Researcher: A valine in a loop, flanked by another valine and a lysine, sits at the heart of this site. The target is an integrase DNA-binding domain-containing protein from Paraglaciecola, possibly just one domain of it, and the binder is a nanobody.

The target sequence: MPENRLKFTLRRLEKLEPVVKRTKFYDTENKGLVLEMFPTGAKFFRTIKRDGSSNRLITVTIGEFPSVTVEMAIKRHCELISEIINGID

The starting binder: EVQLQASGGGFVQPGGSLRLSCAASGATVSTYSMGWFRQAPGKEREFVSAIDADDPDEHYYADSVKGRFTISRDNSKNTVYLQMNSLRAEDTATYYCAWQTSDSSSSAKTYWGQGTQVTVSS

Here is the predicted structure of the unmutated complex.
Amino acid sequence: MPENRLKFTLRRLEKLEPVVKRTKFYDTENKGLVLEMFPTGAKFFRTIKRDGSSNRLITVTIGEFPSVTVEMAIKRHCELISEIINGID
Amino acid sequence: EVQLQASGGGFVQPGGSLRLSCAASGATVSTYSMGWFRQAPGKEREFVSAIDADDPDEHYYADSVKGRFTISRDNSKNTVYLQMNSLRAEDTATYYCAWQTSDSSSSAKTYWGQGTQVTVSS
């Protein structure tokens, strides 16, 4: 089963092991909320949502962890999901 | 099982060059992301460079080595290389190659090879 699924918390995201490729981690509490980790150690929150009208996968960057906190990322994620569902850019 | 063998370390004067090799067995290097990390005594292991198998144009470098180090792979030899130029004393460390599957949906684990020592000293 996917080891890349976890509840996002400050402590858990700080303890992620180094990666050698761009790796997505998925929040179990907020569908479509993703943390993408780079080999450099950089970690970015993103919202991923399939647009039903175009059937394309939309990815929007929220910001870099830990400057963007988990709480801030969740708030922005919910806003972005609503915008995408309602067809707002 | 995947096994990684790193080689090419040694002693070199500042400004010199070395080429590290990481040969893989039990996996095809073109289907896996591979990279280099280093660790000096008393310090945490730090990222040096990586090649992403899913996007072959994505080569990653730490800021401290950008412009001096070049990562490459040779699929016919199942080997990843790190060409290290303009070496500095600060590059002294044990260098480890690392491997991770390109299928990020199945695992985020990183596999490590044995280290090779690089010493840059006058």

Modeller: Every structure and outcome here is computed, and none comes from an assay. Numbering runs sequentially along each chain, without an antibody scheme. That valine is target Val20, which binder Ser33, Phe37 and Gln100 rest against. Binder Asp54 and Glu58 form salt bridges with target Lys21 and Arg22 respectively, while binder Phe47, Ala50 and Tyr60 gather around target Pro39.

Researcher: Binder Ala98, in CDR3, only grazes target Val20. Would A98M hurt the predicted grip?

Modeller: No, binding should hold steady. Methionine reaches target Pro18, Val19 and Val20, binder Ala50 meets that same Val20, and binder Gln100 hydrogen-bonds to the target's Pro18 backbone. The added contacts bring no clear benefit, so the start remains the working design.

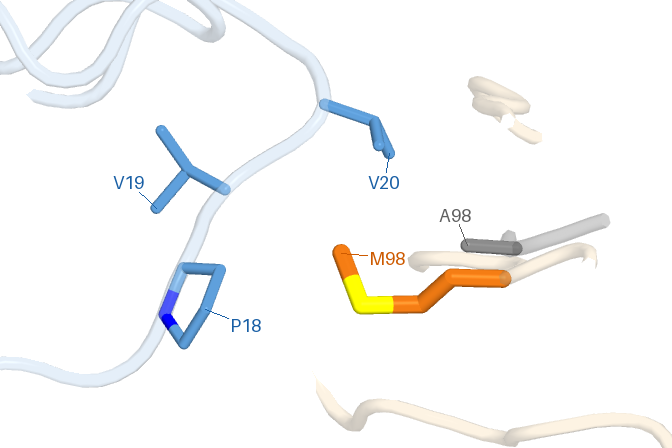
A98M beside target Pro18, Val19 and Val20, with the old side chain gray, the new one orange and target residues blue. These views use one predicted model apiece and draw its polar contacts as dashes; the text follows the consensus of the predictions, so the two can differ.

Researcher: Binder Ser33 in CDR1 lies against target Val20 and Lys21, and Ala108 in CDR3 against target Phe25. If I introduce S33D/A108Q, does binding go down?

Modeller: Yes, it is predicted to drop. No reliable bound arrangement emerges. Charge beside the valine or polar bulk beside the phenylalanine could be responsible, but this trial cannot separate them.

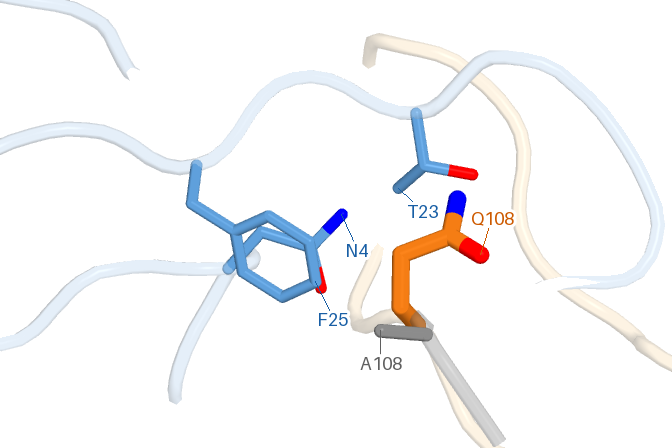
A108Q with target Asn4, Thr23 and Phe25.

Researcher: Binder Ser107, in CDR3, brushes target Glu3 and Asn4. Up, down, or flat after S107N?

Modeller: Flat, as modelled. Asparagine brushes only Glu3. Binder Ser105 gains a backbone hydrogen bond to target Asn4, while binder Tyr60 leaves target Arg22. The edit is not kept.

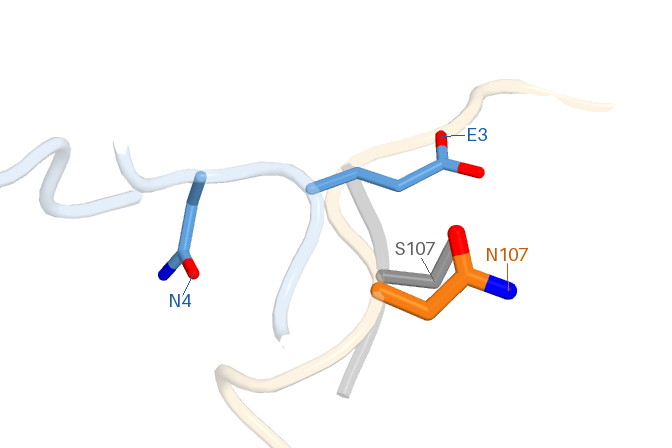
S107N with target Glu3 and Asn4.

Researcher: Binder Gln100, in CDR3, packs against target Val19 and Val20 and hydrogen-bonds to the target's Val20 backbone and Thr23. Is binding lower or higher after Q100L?

Modeller: Lower, by prediction, and the binder's placement becomes uncertain. Leucine's side chain cannot form the amide's hydrogen bonds, which probably explains the loss.

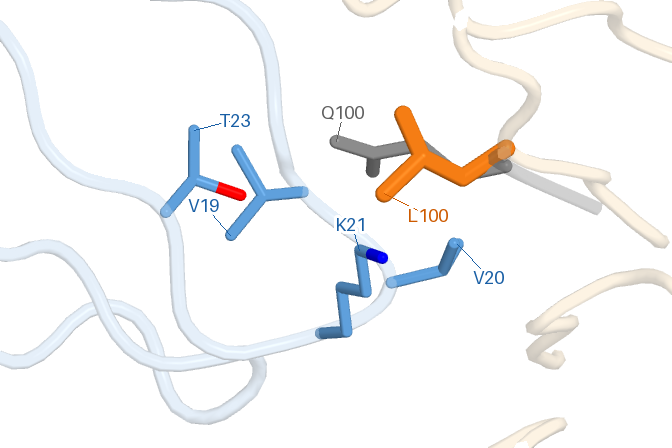
Q100L with target Val19, Val20, Lys21 and Thr23.

Researcher: Binder Ala50, in CDR2, rests on target Pro39. How does A50W look?

Modeller: Poor; predicted binding deteriorates. There is no dependable complex to inspect, but the large indole ring probably lacks room where a methyl group fits.

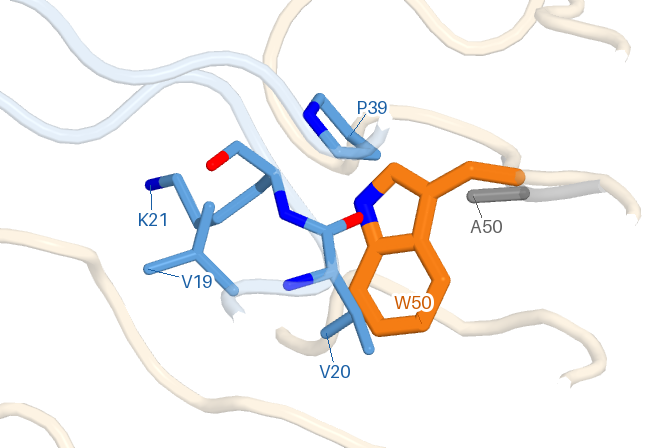
A50W laid onto the earlier design's pose, with target Val19, Val20, Lys21 and Pro39.

Researcher: Back to binder Gln100, with its packing on the target's valines and its hydrogen bonds. Characterise the outcome of Q100F.

Modeller: Impaired binding is predicted, again without a trustworthy placement. Like leucine, phenylalanine offers hydrophobic surface where polar groups seem to be needed.

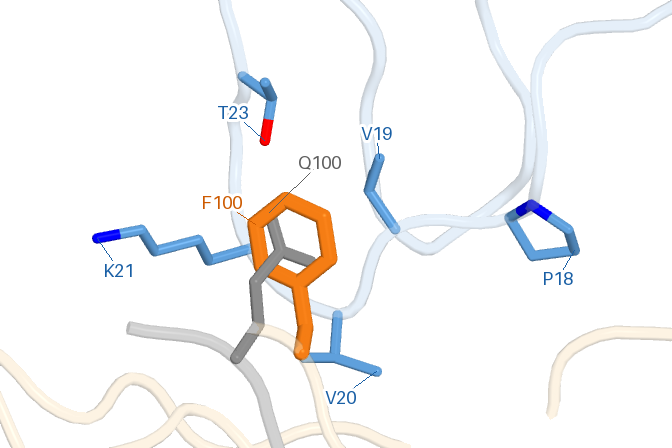
Q100F with target Pro18, Val19, Val20, Lys21 and Thr23.

Researcher: Binder Thr110, in CDR3, hydrogen-bonds to the backbone of target Pro18. Would T110L hurt the binder's grip?

Modeller: No, it is predicted to improve it greatly. Leucine lies across target Pro18, Val19 and Val20, and binder Ala50 also meets Val20. Covering this nonpolar stretch appears to be worth more than the lost hydrogen bond. T110L enters the working design.

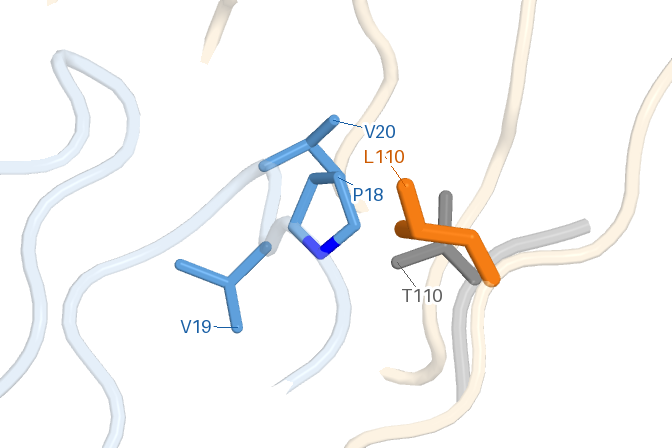
T110L with target Pro18, Val19 and Val20.

Researcher: Binder Gln100 still holds target Val19, Val20 and Thr23. If I introduce Q100H, does binding go down?

Modeller: Yes, computed binding drops. Histidine rests on target Val20 and Lys21, but loses the Val19 contact and the hydrogen bonds. Polarity alone seems insufficient without glutamine's reach and geometry.

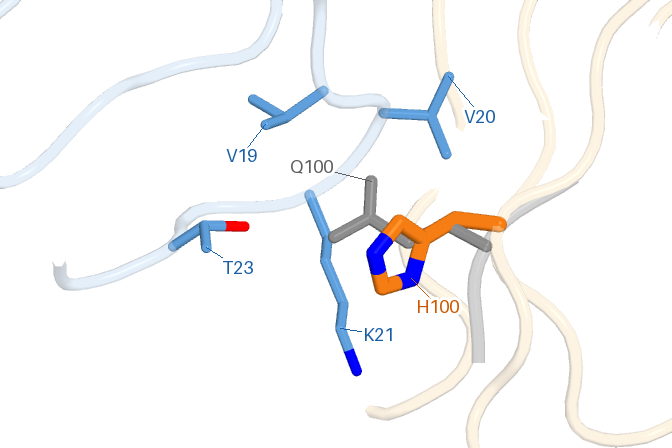
Q100H with target Val19, Val20, Lys21 and Thr23.

Researcher: Binder Gly35, in CDR1, just reaches target Val20. Up, down, or flat after G35Y?

Modeller: Down sharply in the prediction, with no credible docked arrangement. Glycine probably leaves space for the target's loop that a tyrosine ring would fill.

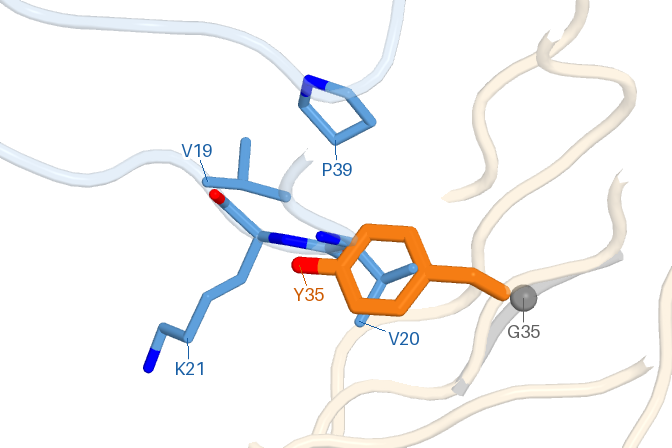
G35Y laid onto the earlier design's pose, with target Val19, Val20, Lys21 and Pro39.

Researcher: Binder Tyr32, in CDR1, has no consistent contact with the target. Is binding lower or higher after Y32I?

Modeller: Higher, as computed. Isoleucine has no consistent contact either, though binder Asp52 now leans on target Lys21. The effect may be indirect, through loop shape, but the contacts do not establish that. Y32I joins the working design.

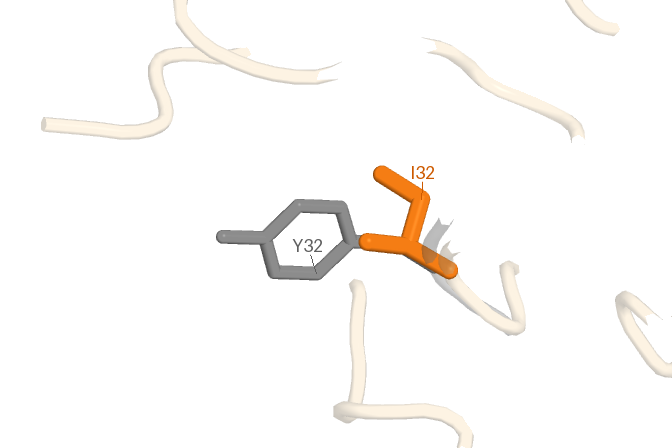
Y32I, with no target residue close enough to be drawn.

Researcher: Binder Ala50 now touches both target Val20 and Pro39. How does A50T look?

Modeller: Very poor; modelled binding falls steeply. Threonine keeps both contacts and binder Ser105 gains a backbone hydrogen bond to target Asn4, so the contacts don't explain it. Taken with tryptophan, it suggests a tight, nonpolar spot that resists extra bulk.

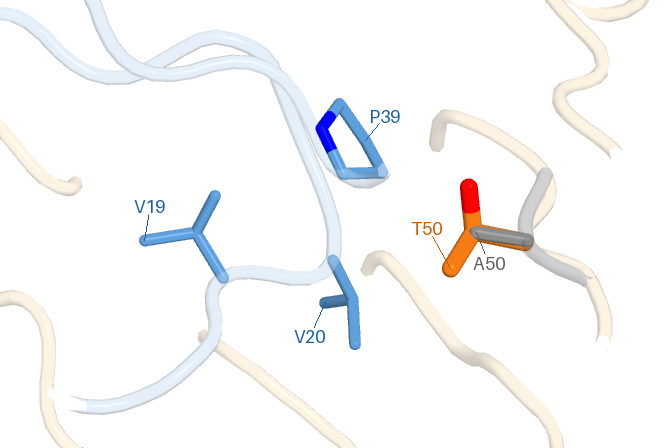
A50T with target Val19, Val20 and Pro39.

Researcher: With Y32I in place, binder Gln100 retains its hold on target Val19, Val20 and Thr23. Characterise Q100H in this setting.

Modeller: Predicted binding is impaired again. Histidine touches target Val20 and Lys21, this time keeping the Val20 backbone hydrogen bond. The bond to target Thr23 is still missing, and both histidine and binder Leu110 lose target Val19. The backbone bond alone apparently isn't enough.

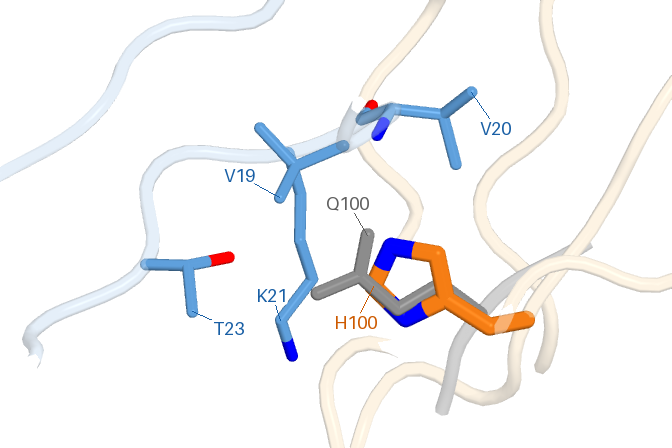
Q100H with target Val19, Val20, Lys21 and Thr23.

Researcher: Binder Ser107 now skims target Asn4 and Thr23. Would S107N hurt the grip here?

Modeller: No, binding is expected to hold steady. Asparagine skims only Asn4, probably too lightly to matter, and the working design keeps serine.

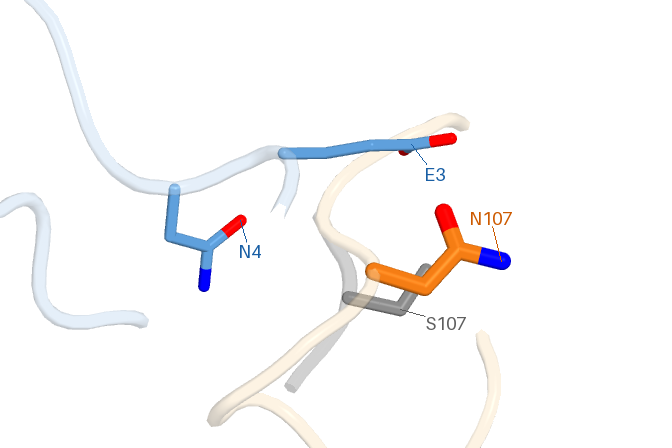
S107N with target Glu3 and Asn4.

Researcher: Binder Ser33 sits against target Val20 and Lys21, while Ile51 in CDR2 hardly meets that valine. If I introduce S33G/I51F, does binding go down?

Modeller: Yes, it drops in the prediction. Both new residues merely graze target Val20. Binder Ile32 reaches target Lys21 and binder Gln100 bonds to that lysine's backbone, but binder Ala108 and Leu110 lose target Phe25 and Val19 respectively. Lost packing may be the cause, though neither edit can be blamed alone.

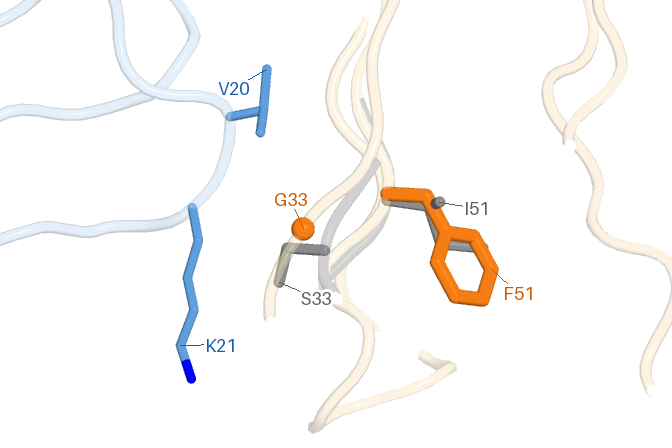
S33G/I51F with target Val20 and Lys21.

Researcher: Binder Leu110 covers target Pro18, Val19 and Val20. Up, down, or flat after L110Q?

Modeller: Down, by a large predicted margin. Glutamine touches Pro18 and Val20 and restores the Pro18 backbone hydrogen bond. However, binder Phe37 and Ala50 come off target Val20, and binder Asp52 off target Lys21. Threonine and glutamine both make that bond and both trail leucine badly, suggesting that hydrophobic cover is what counts.

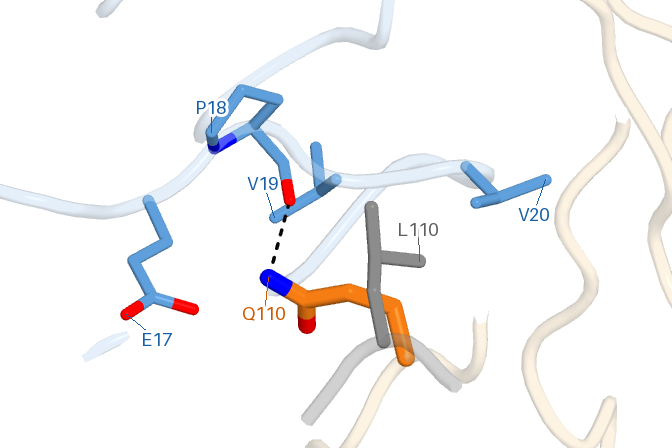
L110Q with target Glu17, Pro18, Val19 and Val20.

Researcher: Binder Ile51 grazes target Val20, and Ser102 in CDR3 hydrogen-bonds through its backbone to target Lys21. Is binding lower or higher after I51V/S102Q?

Modeller: Neither; the prediction is essentially the same. Both contacts persist, plausibly because valine resembles isoleucine and a backbone bond needs no particular side chain. Neither edit is kept.

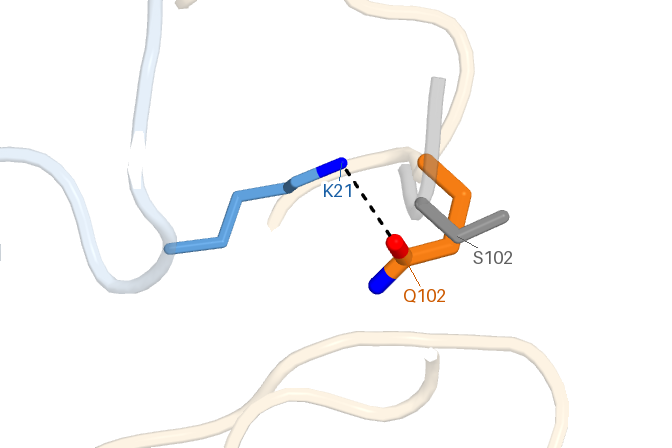
S102Q with target Lys21.

Researcher: Binder Ser107 remains in light contact with target Asn4 and Thr23. How does S107G look?

Modeller: Unremarkable, with predicted binding unchanged. Glycine still brushes Asn4. Since neither enlarging nor removing the side chain matters much, it probably contributes little. Serine stays.

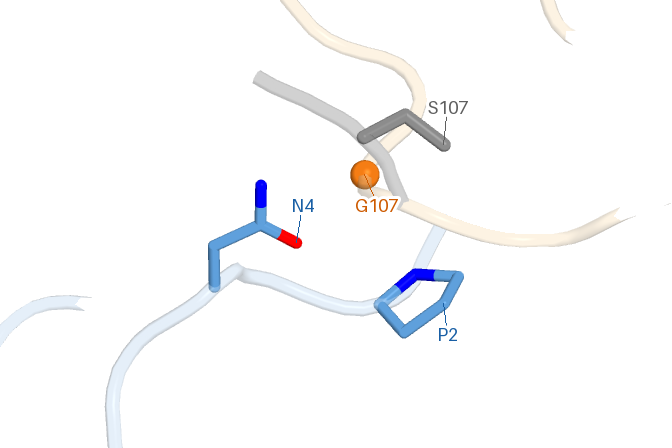
S107G with target Pro2 and Asn4.

Researcher: Binder Met34 in CDR1 scarcely meets target Val20, and Ala53 in CDR2 makes no lasting target contact. Characterise the outcome of M34I/A53G.

Modeller: Improved binding is predicted, though neither position gains contacts. Binder Tyr60 meets target Arg22, binder Gln100 hydrogen-bonds to the target's Lys21 backbone, and the binder's Ser105 backbone bonds to target Asn4. Meanwhile, binder Asp52, Gln100 and Leu110 lose packing on target Lys21, Val20 and Val19 respectively. The loops may settle differently, and the credit cannot be divided. Both edits join the working design.

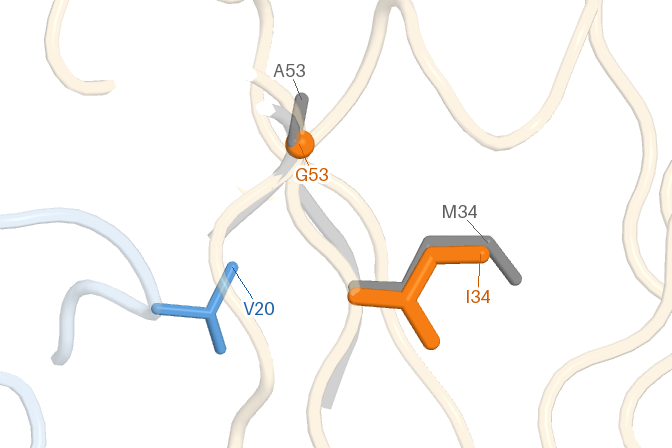
M34I/A53G with target Val20.

Researcher: Binder Ser105, in CDR3, now has that backbone bond to target Asn4. Would S105D hurt the grip?

Modeller: No, modelled binding holds steady. Aspartate keeps the bond, presumably because it comes from the main chain, although binder Tyr60 slips off target Arg22. The edit is not carried forward.

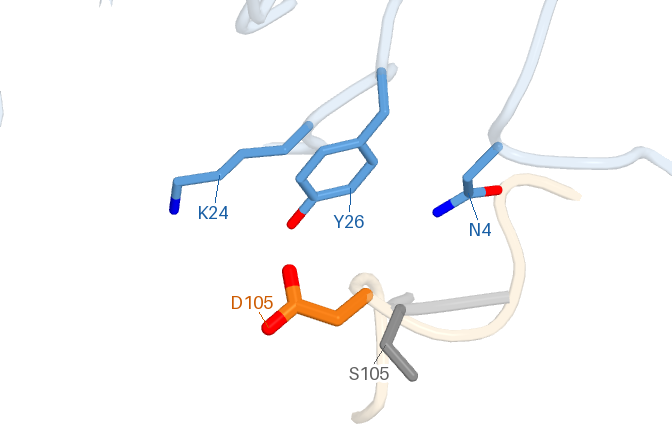
S105D with target Asn4, Lys24 and Tyr26.

Researcher: Which design comes out best overall?

Modeller: The one carrying Y32I/M34I/A53G/T110L. It is predicted to bind far better than the start, with a confidently modelled interface.

Its sequence: EVQLQASGGGFVQPGGSLRLSCAASGATVSTISIGWFRQAPGKEREFVSAIDGDDPDEHYYADSVKGRFTISRDNSKNTVYLQMNSLRAEDTATYYCAWQTSDSSSSAKLYWGQGTQVTVSS

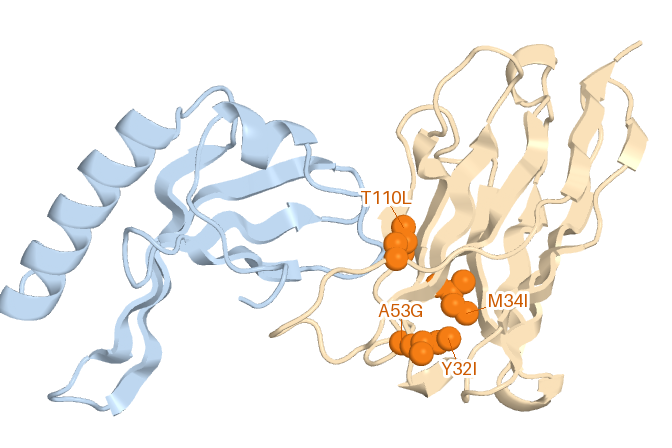
The whole final complex, with the target pale blue, the binder pale orange and the side chains that differ from the start as orange spheres.

Researcher: So what does this target want from a binder?

Modeller: The predictions favor hydrophobic cover over target Pro18 and Val20, with leucine at binder position 110 and support from binder Phe37. They also favor glutamine at binder position 100, hydrogen-bonding to the loop's backbone and target Thr23. Leucine, phenylalanine and histidine all fall short there.

Around that core, binder Asp52 and Asp54 pair with target Lys21, and binder Glu58 with target Arg22. The binder's aromatic Phe47 and Tyr60 cover target Pro39 and Thr40, though no trial tests these acidic or aromatic positions. CDR3 also holds target Glu3 and Asn4, largely through its backbone, and binder positions 102, 105 and 107 tolerate the edits tried without benefit.

The predictions favor isoleucine at binder position 32 and the Ile34 and Gly53 pair, probably for indirect reasons. They argue against enlarging binder Gly35 or Ala50, against a polar residue at binder position 110 and, less certainly because those edits come paired, against replacing binder Ser33 or Ala108.